The starting design was a 112-residue nanobody modelled against a mostly helical surface of its target, an XRE family transcriptional regulator from the Terrabacteria group.

Target: MPESFGQRLGRLRALHGWTQQALADRLALSRVAISHFEMGLATPSERTVILLAGLFRLEPHELVADTFYPEGKSLRLPSVAPRYSEVELQLALCARDLAWCERLPAARAEMLLHWQTNLEQLHRNCVDLHERQLIQAMLAQLS

Starting nanobody: EVQLVESGGGLVQAGGSLRLSCVASGITSGLNLAAWYRQPPGNERDWVATIVGRVPIYADSVKGRFTVSRDNAKNTLYLQMNSLEPEDTATYYCWDFLNRIWGQGTLVTVSS

Folding the sequences together gives this model.
Amino acid sequence: MPESFGQRLGRLRALHGWTQQALADRLALSRVAISHFEMGLATPSERTVILLAGLFRLEPHELVADTFYPEGKSLRLPSVAPRYSEVELQLALCARDLAWCERLPAARAEMLLHWQTNLEQLHRNCVDLHERQLIQAMLAQLS
Amino acid sequence: EVQLVESGGGLVQAGGSLRLSCVASGITSGLNLAAWYRQPPGNERDWVATIVGRVPIYADSVKGRFTVSRDNAKNTLYLQMNSLEPEDTATYYCWDFLNRIWGQGTLVTVSS
């Protein structure tokens, strides 16, 4: 029997070793939203499906194939999804936190230390020259 | 809903200049990690430039001719294109890394 979209989402998330919170962070959504999608209590938008497809390295139609994802929404999905690297995701999350801390200066020192530590480790393990350049550009802004 | 809208494209003679804009709506964190890409007719999208916080990074083919900037108050990313060449003809797209969304694109045509 075909799995529901929610069951597929949970399975794919688990295959990547991600908690619901970790997946939510990657989508800029709440953990509760992920839980509701997995339980079948909410149907993700086309945009959310496109993002999930990119994260799971599937085409959008492959992601929803043989689930009960609504046909009307499925017809509006593109044939390919945008791709991104884990480095680009971490930099996007860092950039979001930096913008947030402009409004909450008390958390700034702890946030800077956290991201400096994480990005230095990411930089040491990164072999792609373009990604290394992006990490270095962000690190320069944390000091 | 998150949306990016590019504008400022058009027809320009070689050697000319254009300024593209990418206005974000529905984004509360701004365009702190964002990029410009372009898709020449019949080709794949090519990376043009990325802004990382306040620091722009450029593809070699556009260094010295293109400048990326951002206006936080307007949630707008800009691409100033100078010394345009026919090879710069493409549809230009804005990309937001956090929300992983493209704009609709704006067409730039550079005539000789």

Every structure and binding outcome here was computed, and nothing was measured. Numbering is sequential along each chain and follows no antibody scheme.

The nanobody's CDR1 lay against target L91, A92 and A95. CDR2 covered target Q133, L134, A137 and M138 and hydrogen-bonded through its backbone to Q141, while framework W47 met target H130. CDR3 reached target residues including R47, L51, Y84, E88 and A92. Each step mutated the best nanobody so far, called the parent.

## Step 1: I57E/L98M

Nanobody I57 rested on target Q133 and L134, and nanobody L98 on target A28, A92 and L93. The pair was predicted to destabilize the complex and was dropped. No reliable pose emerged. A charge beside hydrophobic L134 may have been costly, but the two mutations were not separated.

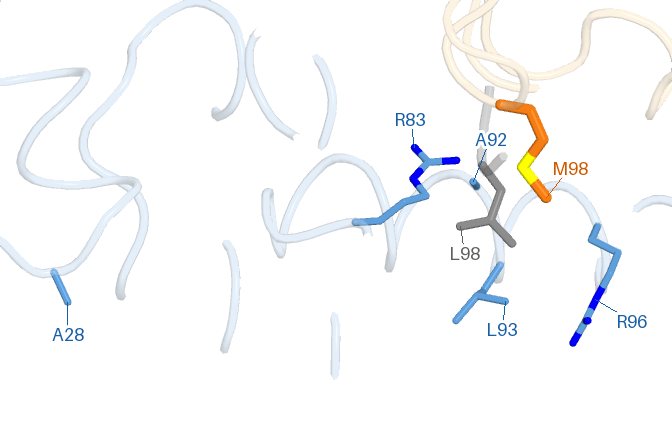
Nanobody L98M near target A28, A92 and L93, with the old side chain gray, the new one orange and target residues blue. Each close-up shows one of several predicted models, with close polar atoms joined by dashes; the description keeps to bonds found in a majority of the models.

## Step 2: S29P

S29 in CDR1 only grazed target R96. Proline left predicted stability essentially unchanged, and the parent stayed. The new ring leaned on target A99, probably too peripheral a contact to matter.

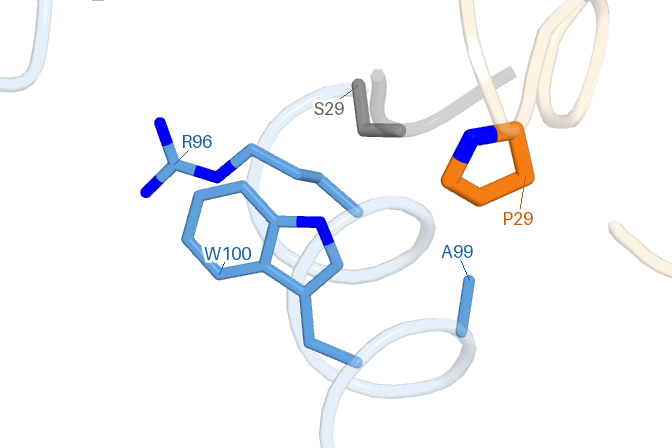
Nanobody S29P beside target R96, A99 and W100.

## Step 3: L98V/R100E

In CDR3, L98 touched target A28, A92 and L93, while R100 lay on target L51 and Y84 and hydrogen-bonded to the R83 backbone. Together the mutations were predicted to destabilize the complex, so neither was kept. The variant could not be placed with confidence. A shorter hydrophobic side chain, the reversed charge or both could be responsible.

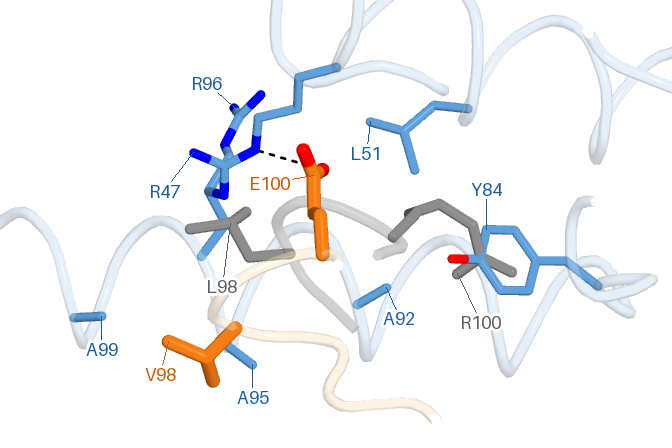
Nanobody L98V/R100E with target R47, L51, Y84 and A92.

## Step 4: S29A/F97Y

Nanobody S29 brushed target R96, and F97 in CDR3 sat against target E88. This combination was predicted to stabilize the complex and became the parent. A29 made no lasting contact, Y97 stayed on E88, and nanobody R100 lost its hydrogen bond to target R83. These contacts do not explain the gain, although tyrosine's hydroxyl might suit a position beside an acidic residue.

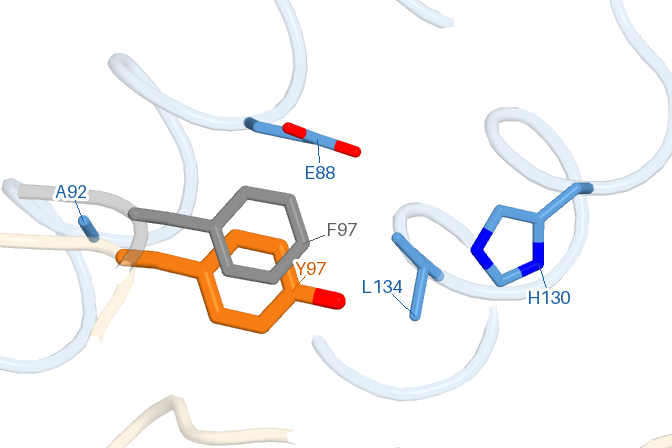
Nanobody F97Y among target E88, A92, H130 and L134.

## Step 5: N32E/L33P

In CDR1, N32 contacted target A95, and L33 contacted target L91 and A92. The mutations were predicted to destabilize the complex severely and were discarded. There was no dependable pose to inspect. Proline may have distorted the loop, or glutamate may have brought a charge too close to a nonpolar helix face.

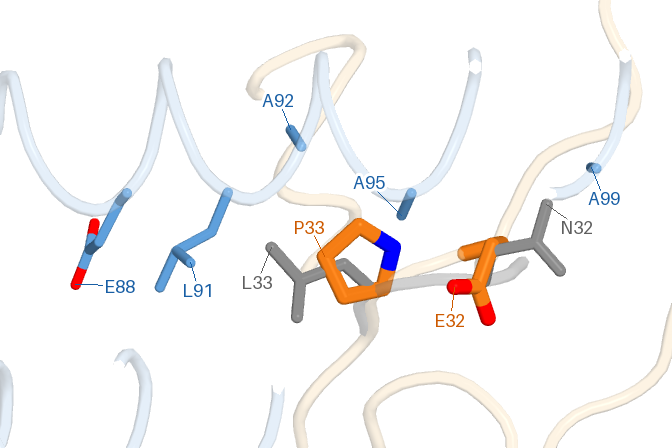
Nanobody N32E/L33P, laid onto the parent's pose, near target L91, A92 and A95.

## Step 6: L33F/I57V

In the parent, L33 met target L91 and A92, and I57 met target Q133, L134 and A137. Predicted to stabilize the complex, the pair was carried forward. F33 kept leucine's partners and added target E88 and L134, while V57 held Q133 and L134 but no longer reached A137. The aromatic ring plausibly filled the space between helices better, though valine may also have contributed.

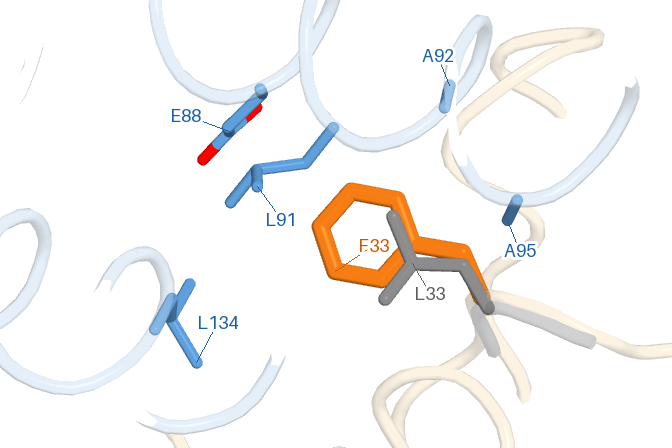
Nanobody L33F with target E88, L91, A92 and L134.

## Step 7: G53L

G53 in CDR2 made only glancing contact with target Q141. Leucine was predicted to stabilize the complex and joined the parent. It nestled against target A95, L98, M138 and Q141, and nanobody N32 gained a hydrogen bond to the A95 backbone. Covering this largely hydrophobic patch, which glycine had no side chain to reach, apparently outweighed nanobody F33 losing target L134 and nanobody V55 losing target A137.

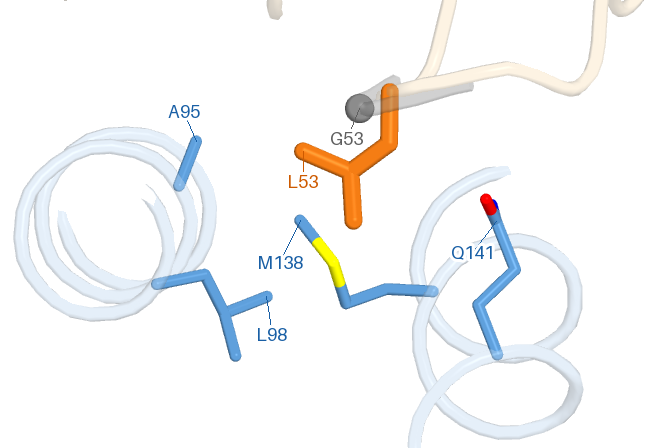
Nanobody G53L beside target A95, L98, M138 and Q141.

## Step 8: L53R/L98V

Nanobody L53 covered target A95, L98, M138 and Q141, while the nanobody's own L98 touched target A92. The pair was predicted to destabilize the complex greatly and was rejected. R53 formed a salt bridge with target E102 but left A95 and Q141, and V98 remained on A92. Nanobody N32 and N99 lost hydrogen bonds to target A95 and R47, and nanobody R100 left target L51. The salt bridge seemingly could not offset these losses, whichever mutation caused them.

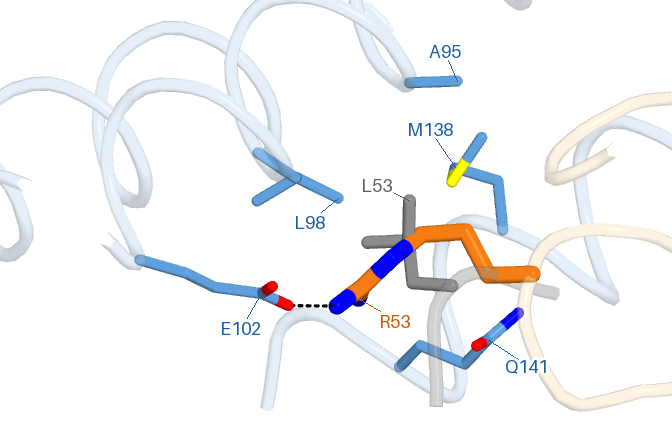
Nanobody L53R with target A95, L98, E102 and M138.

## Step 9: V52L

V52 in CDR2 lay on target A137 and M138, its backbone hydrogen-bonded to Q141. Leucine was predicted to destabilize the complex, so valine stayed. L52 kept the same contacts and nanobody R54 gained a salt bridge to target E102, but nanobody N32 lost its bond to target A95. The larger side chain may have nudged the neighbouring loops out of position.

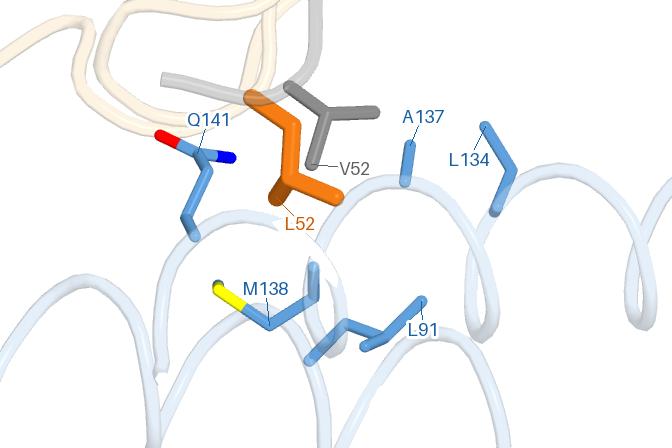
Nanobody V52L next to target A137, M138 and Q141.

## Step 10: V52I/R100I

Nanobody V52 engaged target A137, M138 and Q141, and nanobody R100 rested on target L51. A large destabilization was predicted, and the parent was retained. The pose was too uncertain to assign contacts. Crowding in CDR2 and the loss of a long, charged side chain in CDR3 are both possible causes.

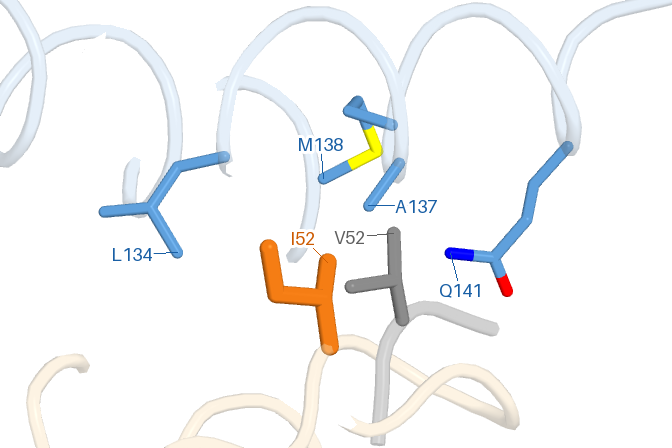
Nanobody V52I near target L134, A137, M138 and Q141.

## Step 11: F33I/Y97R

Nanobody F33 and Y97 both touched target E88, with F33 also on L91 and A92. Replacing them was predicted to destabilize the complex sharply, and the variant was set aside. Although arginine could in principle pair with E88, no credible arrangement appeared. Removing both rings probably cost too much packing.

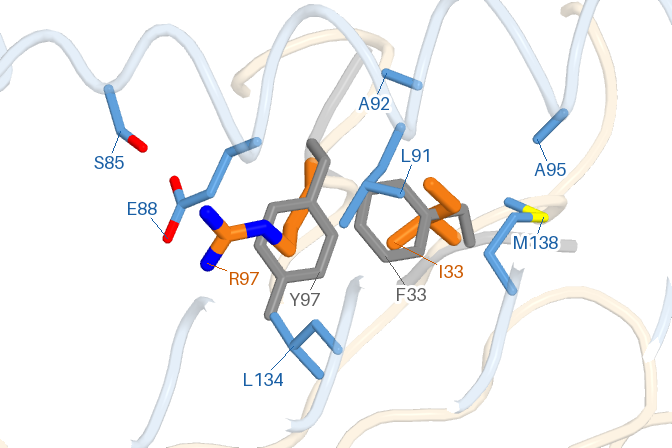
Nanobody F33I/Y97R, overlaid on the parent's pose, with target E88, L91 and A92.

## Step 12: L98M

Nanobody L98 sat against target A92. Tested alone this time, methionine was predicted to destabilize the complex and was not adopted. It moved to target A95 and R96, while nanobody N32 lost its bond to A95 and nanobody L53 parted from target L98. The longer side chain may have disturbed the fit around A95.

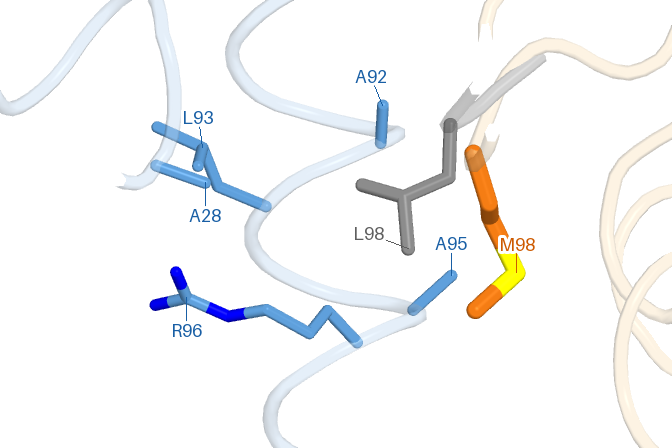
Nanobody L98M among target A92, A95 and R96.

## Step 13: Y97F/R100W

In CDR3, Y97 contacted target E88 and R100 contacted target L51. These mutations were predicted to destabilize the complex heavily and went no further. The nanobody's placement was unresolved. Since the starting design had accommodated F97, the bulky tryptophan is the likelier cause, but it was not tested alone.

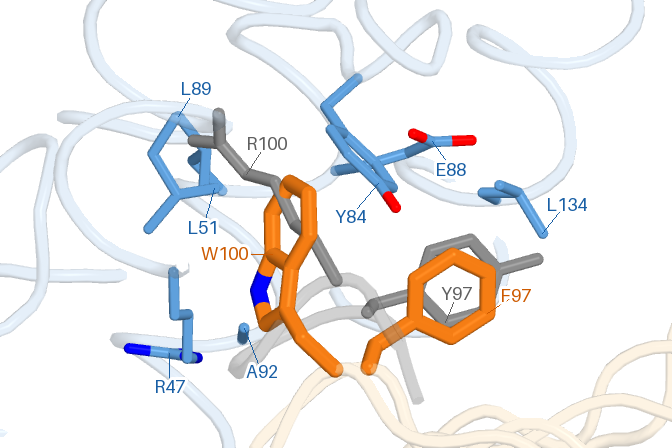
Nanobody Y97F/R100W with target R47, L51, Y84 and E88.

## Step 14: F33Y

The ring of nanobody F33 lay against target E88, L91 and A92. Adding a hydroxyl was predicted to destabilize the complex strongly, so phenylalanine remained. No trustworthy pose showed why. A snug, mostly nonpolar site might offer the hydroxyl neither room nor a well-placed hydrogen-bond partner.

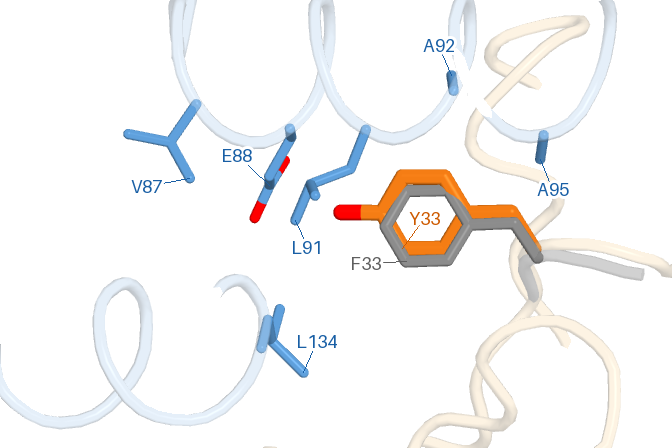
Nanobody F33Y, superimposed on the parent's pose, near target E88, L91, A92 and L134.

## Step 15: N99K

N99 in CDR3 hydrogen-bonded through its backbone to target R47. Lysine was predicted neither to stabilize nor to destabilize the complex appreciably, and the parent stood. K99 made the same bond, presumably because a backbone contact depends little on the side chain.

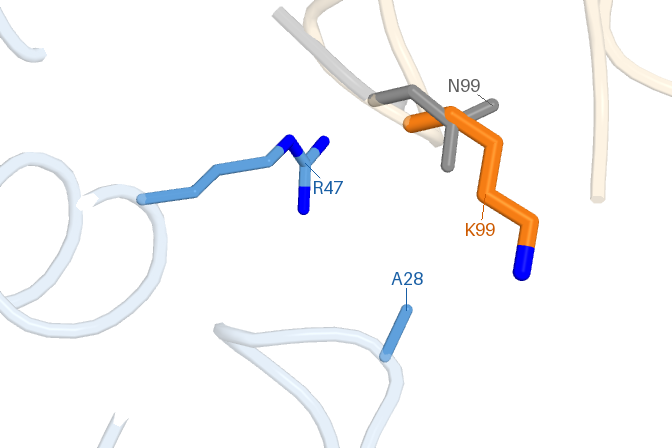
Nanobody N99K beside target A28 and R47.

## Step 16: T50Y

T50 in CDR2 touched target L134. Tyrosine was predicted to destabilize the complex by a wide margin and was discarded. Its contacts could not be established, but a large ring probably did not fit where threonine already reached the helix.

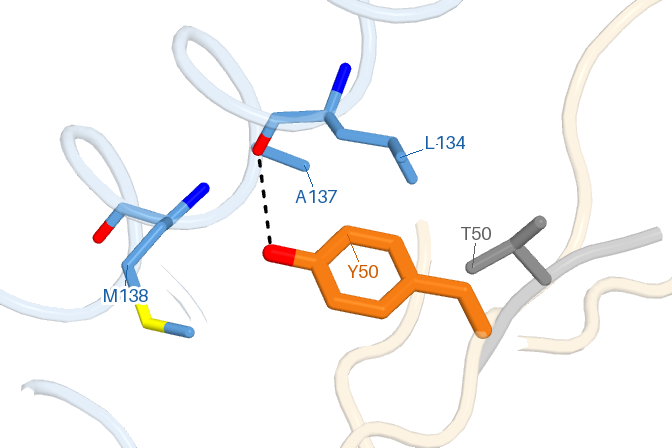
Nanobody T50Y with target L134, A137 and M138.

## Step 17: Y97R/N99D

Nanobody Y97 leaned on target E88, and the backbone of nanobody N99 bonded to target R47. The pair was predicted to destabilize the complex severely and was not kept. Both new charges looked complementary to those target residues, yet no convincing pose resulted. Losing the aromatic ring is a plausible cause, as in step 11, although Y97R was never isolated.

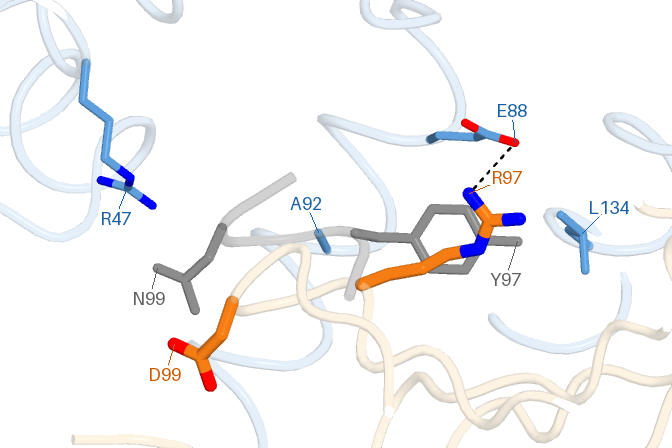
Nanobody Y97R/N99D near target R47, E88 and A92.

## The resulting design

The best design came from step 7 and carried S29A/L33F/G53L/I57V/F97Y. Its complex was predicted to be far more stable than the starting one, with moderate confidence in the modelled interface.

Final nanobody: EVQLVESGGGLVQAGGSLRLSCVASGITAGLNFAAWYRQPPGNERDWVATIVLRVPVYADSVKGRFTVSRDNAKNTLYLQMNSLEPEDTATYYCWDYLNRIWGQGTLVTVSS

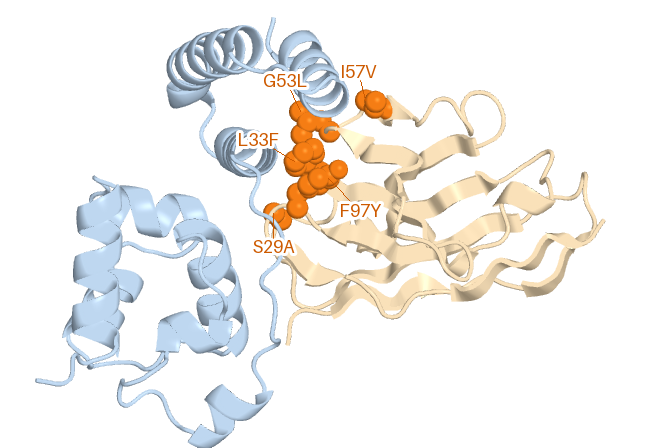
The whole final complex, with the target pale blue, the nanobody pale orange and side chains that differ from the start as orange spheres.

The predictions favor closely fitted hydrophobic side chains on the target helices spanning E88 to A99 and H130 to Q141. The clearest case is nanobody L53, which covered target A95, L98, M138 and Q141. They also favor nanobody F33 against target L91 and A92, Y97 against target E88, and V57 against target Q133 and L134, though each arrived with a second mutation.

Elsewhere on the nanobody, they favor keeping T50 and V52 small and retaining L98 and, less certainly, R100, which was only mutated in pairs. Hydrogen bonds from nanobody N32 to target A95, the CDR2 backbone to target Q141, and the nanobody N99 backbone to target R47 complete the modelled interface. Nanobody positions 29 and 99 each tolerated a single substitution.

The predictions argue against extra bulk at nanobody positions 50 and 52, a hydroxyl on the ring at 33, and methionine at 98. They also discourage trading hydrophobic packing for charge: every pair that included such a swap was predicted to destabilize the complex, even when a salt bridge formed.